The binder covers a patch of PTS sugar transporter subunit IIA, from Acidobacteriota, where a helix presents leucines and small side chains beside strands and loops that carry several arginines.

Target sequence: MDLASLAKPQLIFSDVEAKSRDGALRTLTERICRVLGLSDPDAVLSALQEREELGSTAVGGGMAIPHGRIRGLRDIVLAVAVSKRGVDYGADDGVPVRFFFVLLSPRESAGRHLKALAAISEWVSSGGRERLRRVSKAQEIYELLCANGRV

Starting design, a 64-residue minibinder with two helices: MSELEEKIYDVLDLMSDMIIYMKLIARELGTPPDSIVGKYIERLEKLYEELEEAAEKEIEEEEE

Backbone model:
């Protein structure tokens, strides 16, 4: 599984801003559900919020990977979002979160949920964070994701 | 669906998060993939896949 196979240009949002973690999750949910035409955004938001209550999905250095399993979802959804100002997300390192990888998975994922999380984590820790800081437009972000491990 | 099934998916969700956090910590610390930690991560990944597959088969059998 690689990010190029998951990335969709319509799910890359270069202009997300929020004052708090909860505000960010609500905004991300609204944007994703609007693009996909999902009829139950409250269920998506609840899944993301419930996961965050187990422990923050902020992974440090201004990155977070909000994720959850969604009943009735047919396929994995990856959304990528950027906040230019940064969101007070409650990260352990105290750094505001500027980059969001939102992963929504079906309940029955055939191992794709774990593989997608691992692909995101590897991409971020292998220089993806620094590459994201150098771009600002959604198309540029999409092209970085499609390069998938090429330096 | 059964209380057992819901618990299994709760375990799967926790396992996937633990695996990802362990990988991130290992990378930050420079831990080699063939270390004790790296081998434990690999074993957890295999167990996760096997447990999820078993859970999915149980659902299919009940729908018959």
């Amino acid at each position: 599984m690689d990010l190029a196979s998951l990335a969709k240009p319509q799910l890359i949002f270069s202009d997300v801003e929020a004052k708090s973690r909860d505000g960010a999750l609500r905004t991300l949910t609204e944007r994703i559900c609007r693009v996909l035409g999902l009829s139950d955004p409250d269920a998506v938001l609840s899944a993301l919020q419930e996961r965050e209550e187990l422990g923050s999905t902020a992974v440090g250095g201004g990155m977070a990977i909000p994720h959850g399993r969604i009943r009735g979802l047919r396929d994995i959804v990856l959304a990528v979002a950027v906040s230019k100002r940064g969101v007070d997300y409650g990260a352990d390192d105290g750094v505001p979160v500027r980059f969001f990888f939102v992963l929504l998975s079906p309940r029955e994922s055939a191992g794709r949920h774990l593989k997608a999380l691992a692909a995101i984590s590897e991409w971020v820790s292998s220089g993806g964070r620094e590459r994201l800081r150098r771009v600002s437009k959604a198309q540029e972000i999409y092209e970085l994701l499609c390069a998938n491990g090429r330096v | 669906m059964s209380e057992l099934e819901e618990k299994i998916y709760d375990v799967l969700d926790l396992m996937s998060d633990m695996i990802i956090y362990m990988k991130l910590i290992a990378r930050e610390l420079g831990t080699p993939p063939d270390s004790i930690v790296g081998k434990y991560i690999e074993r957890l990944e295999k167990l996760y896949e096997e447990l999820e597959e078993a859970a999915e088969k149980e659902i299919e059998e009940e729908e018959e």

The target's helical stretch runs from Ala110 to Ser126, and its neighbours include Val59, His67, Arg51, Arg69, Arg71 and Arg107. Every structure and outcome here is computed, not measured. Each mutant is built from and compared with the baseline, the best design so far.

## Mutant 1

The starting design has no reliable placement on the target, so its contacts are unknown. What happens with E6N and D13R in its first helix and Y48R in its second?

Result: Predicted binding is weaker, and the placement remains uncertain. The added positive charge may suit this arginine-rich surface poorly.

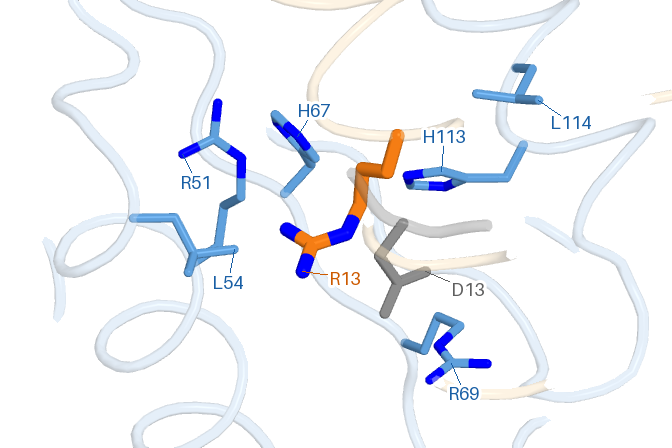
D13R, with the old side chain gray, the new one orange, and target residues including Arg51, His67 and Arg69 blue. Each close-up shows one of several predicted models, with close polar atoms joined by dashes; the text goes by what most predictions agree on, which may be fewer bonds.

## Mutant 2

I59K puts a charge in place of a second-helix isoleucine whose contacts are unknown. Does it matter?

Result: Predicted binding is about the same, so Ile59 stays. There is still no dependable structure to interpret.

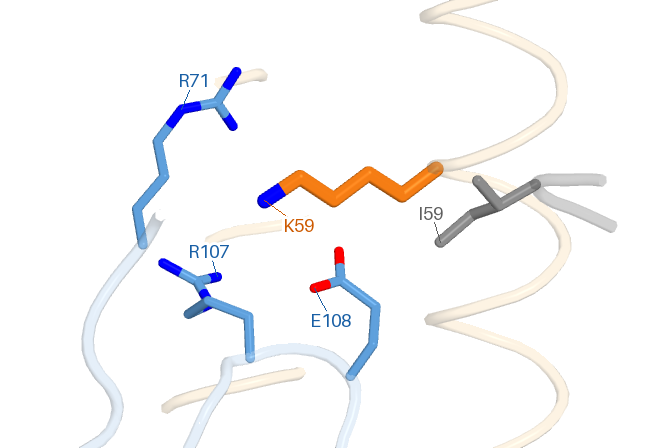
I59K with target Arg71, Arg107 and Glu108.

## Mutant 3

I20V removes one carbon from a first-helix side chain with no established partners. What follows?

Result: Expected affinity hardly changes, and Ile20 is kept. The model cannot settle where either version sits.

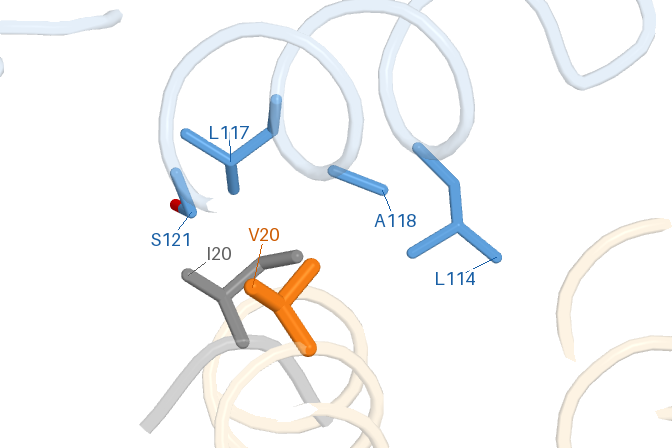
I20V with target Leu114, Leu117, Ala118 and Ser121.

## Mutant 4

Y21P and Y48L replace a tyrosine in each helix, neither with known contacts. How does the pair fare?

Result: The mutant is less likely to bind, by the model, and its position is unresolved. Proline may disrupt the first helix, though Y48L could also contribute.

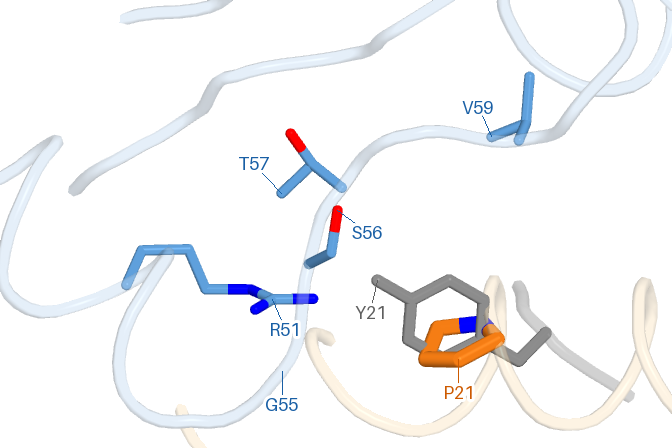
Y21P with target Ser56, Thr57 and Val59.

## Mutant 5

E6R and S16W alter the first helix and E52L the second, all at positions without established contacts. What is their joint effect?

Result: They are expected to reduce affinity. The charge reversal or tryptophan's bulk could be responsible, but no trustworthy placement is available to check.

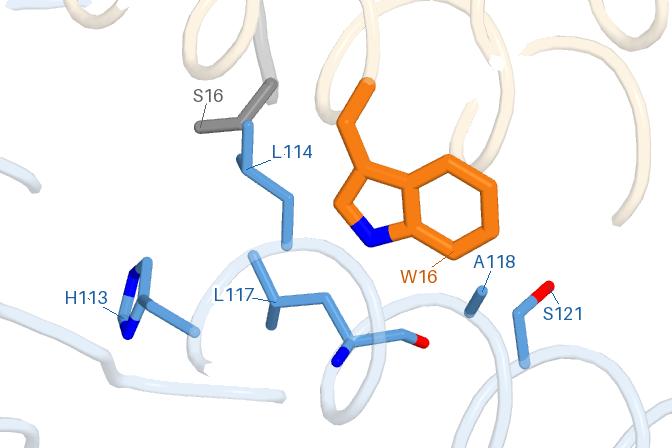
S16W with target His113, Leu114 and Leu117.

## Mutant 6

E52A shortens a second-helix glutamate, its partners unknown, to a methyl group. How does the model respond?

Result: Predicted binding is stronger, and this becomes the baseline. The binder now has a defined position, with its Ala52 against target Ala110. A small, uncharged side chain probably lets the helices approach closely.

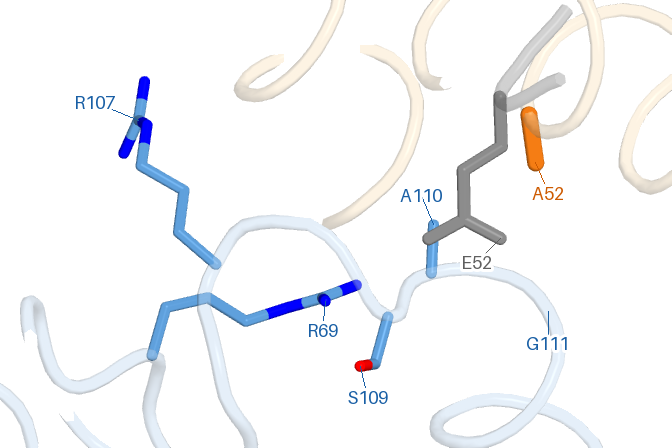
E52A with target Ser109, Ala110 and Gly111.

## Mutant 7

Binder Tyr21, in the first helix, just grazes target Asp92. What does removing its hydroxyl with Y21F do?

Result: Expected affinity is essentially unchanged, and the baseline stands. Phe21 rests against target Val59. Elsewhere, binder Met1 gains contact with target Arg107 while binder Tyr9 leaves target Glu108, so gains and losses may cancel.

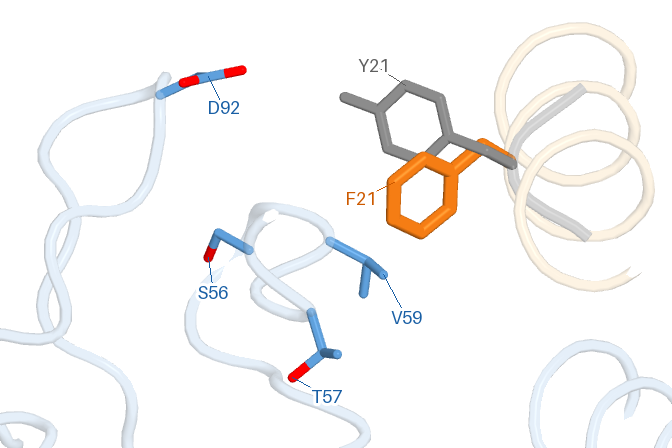
Y21F with target Ser56, Thr57, Val59 and Asp92.

## Mutant 8

Asp13, in the binder's first helix, forms a salt bridge with target Arg69. What comes of D13G?

Result: The mutation is expected to reduce affinity, and the binder's position becomes uncertain. Glycine cannot make the salt bridge and tends to loosen helices, either of which could explain this.

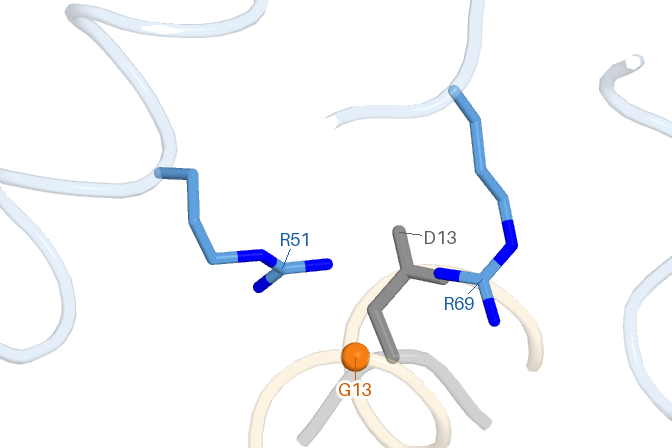
D13G with target Arg51 and Arg69.

## Mutant 9

Binder Ser16, midway along the first helix, lies against target Leu114. How does S16D compare?

Result: Predicted binding is weaker, with no clear docking arrangement. Burying a carboxylate beside leucine is probably costly, even on a target with many arginines.

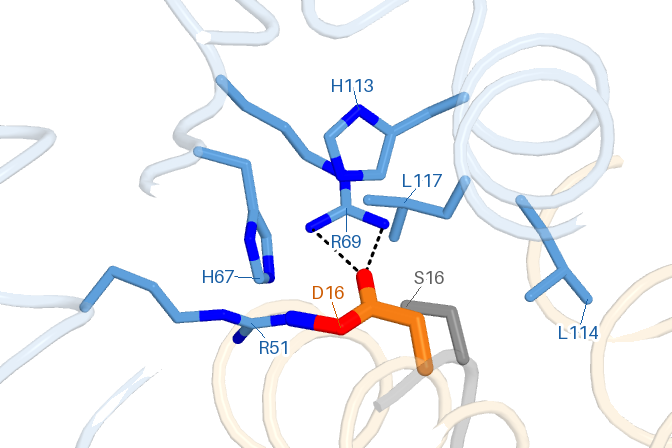
S16D with target His67, Arg69, His113 and Leu114.

## Mutant 10

Binder Leu24, in the first helix, contacts target Val59 and Ser121. What happens when L24Q makes it polar?

Result: The mutant is about as likely to bind, by the model, and Leu24 stays. Gln24 only brushes those two residues, suggesting that close packing here is not essential.

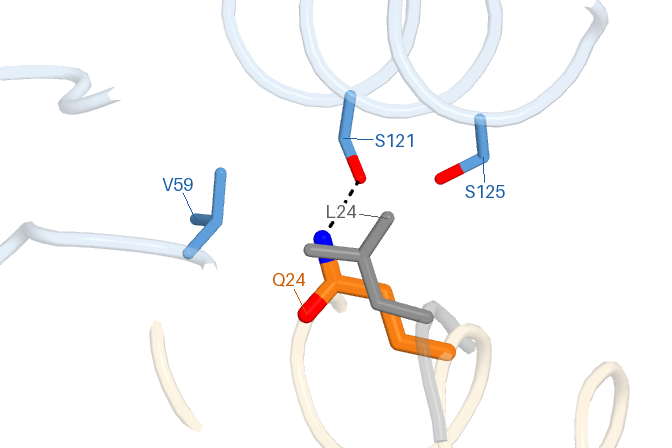
L24Q with target Val59, Ser121 and Ser125.

## Mutant 11

D13E lengthens the binder side chain that pairs with target Arg69 while keeping its charge. What is the effect?

Result: Predicted binding is weaker, and the model no longer places the binder reliably. Charge alone seems insufficient: aspartate's shorter reach may be what fits.

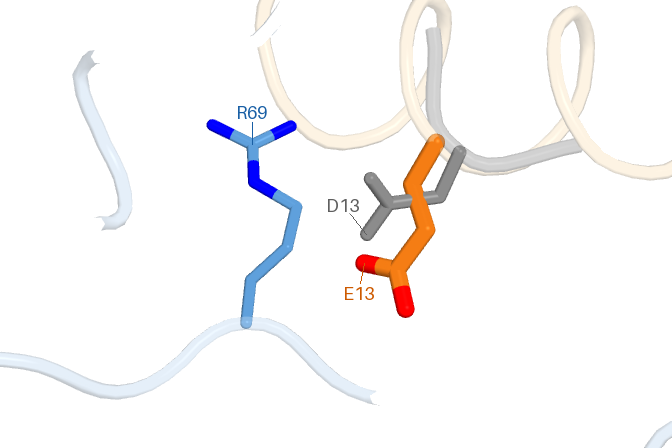
D13E with target Arg69.

## Mutant 12

Binder Tyr48, in the second helix, touches target Ala110 and Leu114 and hydrogen-bonds to the Ala110 backbone. What does Y48H do?

Result: It is expected to enhance affinity and joins the baseline. His48 keeps both packing contacts without the hydrogen bond, and binder Met1 reaches target Arg107. The smaller ring may fit more comfortably, though the contacts offer no clear explanation.

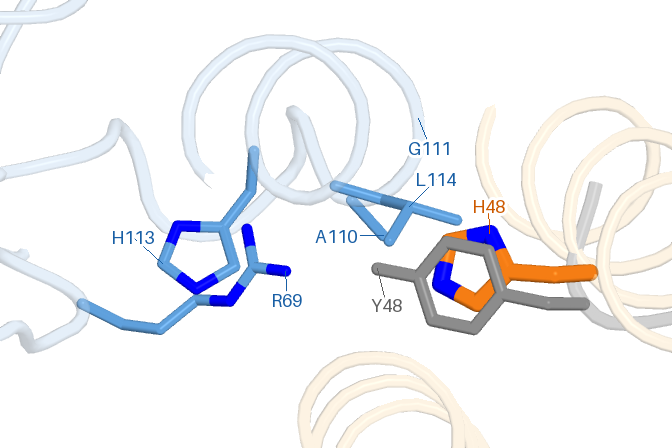
Y48H with target Ala110, His113 and Leu114.

## Mutant 13

In the baseline's first helix, Tyr9 lies against target Glu108 and Ala110, and Tyr21 hydrogen-bonds to the backbone of target Ser56. How do Y9L and Y21F fare together?

Result: Predicted binding is stronger, and both are carried forward. Leu9 meets target Arg107, and Phe21 meets target Thr57 and Val59. Arg107 also gains a backbone hydrogen bond with binder Glu6 and a salt bridge with binder Asp10, while binder Met1 shifts from it to target Glu108.

Y21F alone made little difference on an earlier baseline, so Y9L or the combination probably matters, perhaps by making room for Arg107.

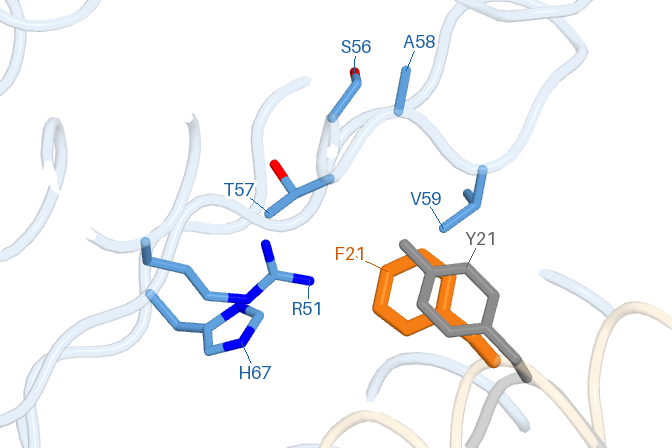
Y21F with target Ser56, Thr57, Val59 and His67.

## Mutant 14

On the binder's first helix, Ile19 touches target Leu114, and Leu24 touches target Val59 and Ser121. What happens when I19L and L24I change their branching?

Result: This mutant is less likely to bind, by the model. Leu19 retains Leu114, but Ile24 reaches only Val59. Binder Met1 loses target Glu108, and binder Glu6 loses a salt bridge with target Arg71. Since L24Q loosened local packing without a predicted penalty, position 19 or these distant losses may matter more than Ser121.

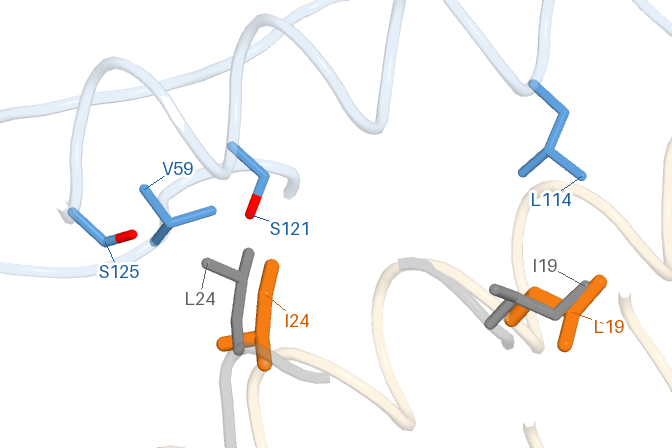
L24I and I19L with target Val59, Leu114 and Ser121.

## Mutant 15

Binder Ser16 and Ile19 both sit against target Leu114. What follows from S16I and I19T?

Result: Predicted binding is far weaker, and the binder has no dependable position. Isoleucine may crowd position 16 while threonine takes hydrophobic surface from position 19, but their effects cannot be separated.

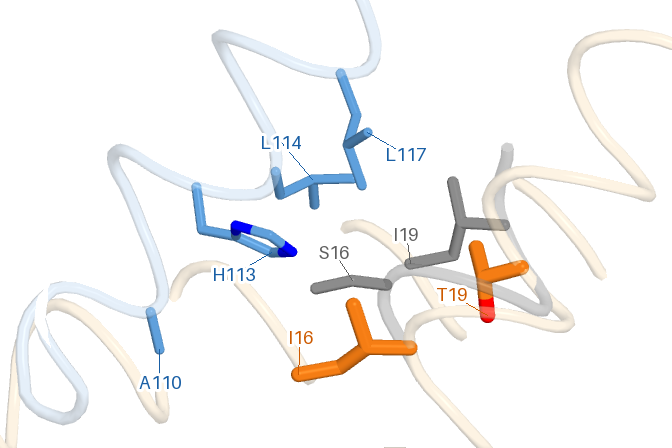
S16I and I19T, overlaid on the baseline's pose, with target Ala110, His113, Leu114 and Leu117.

## Mutant 16

In the binder's first helix, Met22 has no consistent target partner, while Leu24 contacts target Val59 and Ser121. What do M22S and L24M do?

Result: The pair is expected to enhance affinity and enters the baseline. Met24 has the same partners as leucine, and Ser22 has no lasting ones, so the contacts leave the gain unexplained. Methionine's flexibility may allow a better fit, but either mutation could be responsible.

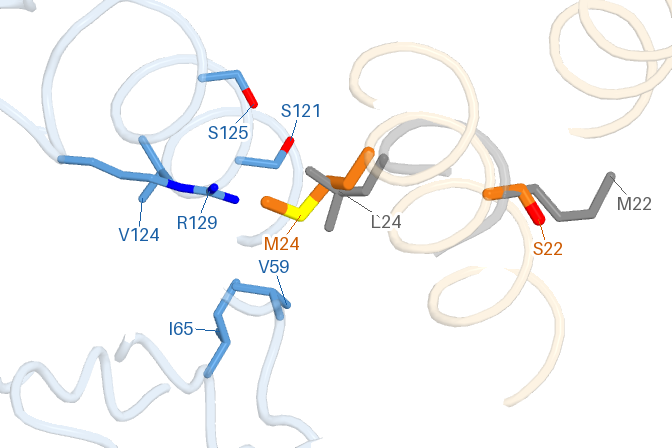
L24M and M22S with target Val59, Ile65, Ser121 and Val124.

## Mutant 17

Binder Leu9 rests on target Arg107, and binder Ala52 on target Ala110. What if L9A shrinks one while A52V enlarges the other?

Result: Predicted binding is weaker. Val52 touches target Gly111 as well as Ala110, but Ala9 scarcely reaches Arg107, and binder Ile59 loses target Glu108. Lost packing at position 9 may be the cause, or valine may push the second helix outward.

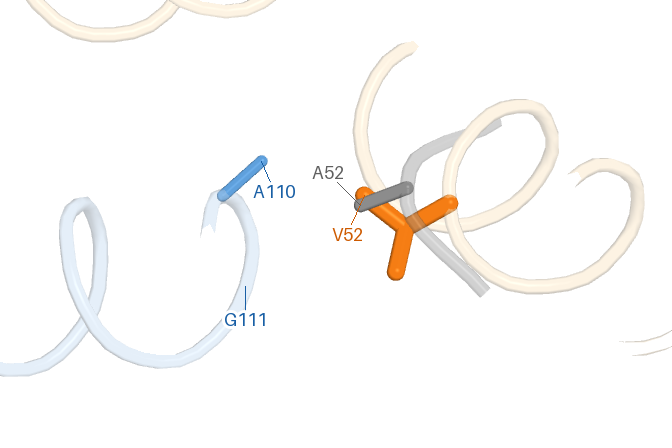
A52V with target Ala110 and Gly111.

## Mutant 18

Thr31 in the binder's connecting loop, Glu49 in its second helix and Glu64 at its tail make no persistent target contacts. What comes of T31I, E49L and E64Q?

Result: The mutant is more likely to bind, by the model, and becomes the baseline. Leu49 settles against target Gly111, Leu114 and Lys115, and binder Asp17 gains packing with target His67. Ile31 and Gln64 find no regular partners, so added hydrophobic contact from E49L is a plausible explanation, although no mutant isolates it.

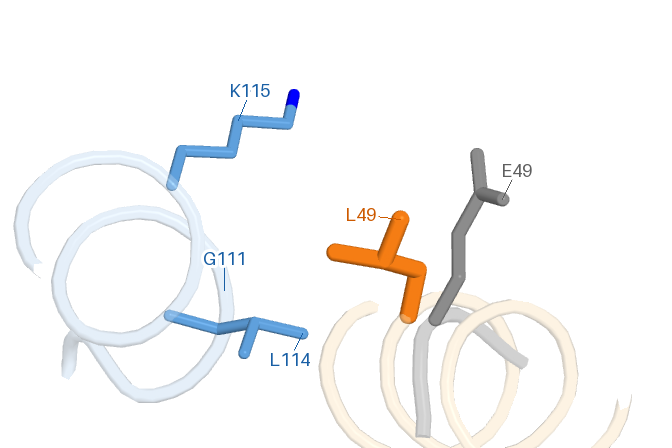
E49L with target Gly111, Leu114 and Lys115.

## What the predictions favor

Mutant 18 is the best design overall, with a confidently modelled interface and far stronger predicted binding than the start. It carries Y9L, Y21F, M22S, L24M, T31I, Y48H, E49L, E52A and E64Q.

Final sequence: MSELEEKILDVLDLMSDMIIFSKMIARELGIPPDSIVGKYIERLEKLHLELAEAAEKEIEEEEQ

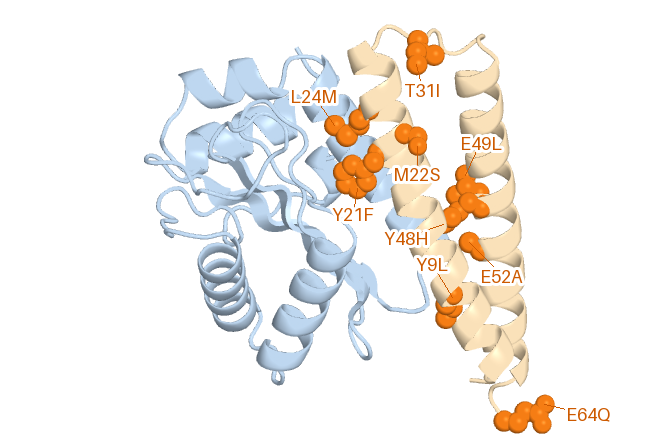
The final complex, with the target pale blue, the binder pale orange, and side chains that differ from the start as orange spheres.

The predictions favor a closely fitted, largely nonpolar surface around target Leu114, supplied by binder Ser16, Ile19, Ile20, His48 and Leu49. Beside it, binder Leu12, His48 and Ala52 cover target Ala110. Small, uncharged side chains appear to suit positions 16 and 52, and histidine is preferred to tyrosine at 48. Binder Phe21 and Met24 extend the hydrophobic contact to target Val59, a region that tolerates some variation.

Around this core, the favored design pairs binder acids with target arginines: Asp13 with Arg69, Asp17 with Arg51, Asp10 with Arg107, and Glu6 with Arg71 and Arg107. Binder Leu9 adds a medium-sized nonpolar contact with Arg107, and binder Arg27 pairs with target Glu122.

The predictions argue against replacing binder Asp13, even with glutamate, and against an acid at position 16. Less directly, because these mutations came in groups, they discourage bulk at 16 or 52, replacing Ile19, alanine at 9, proline within the first helix, and extra positive charge facing the target's arginines.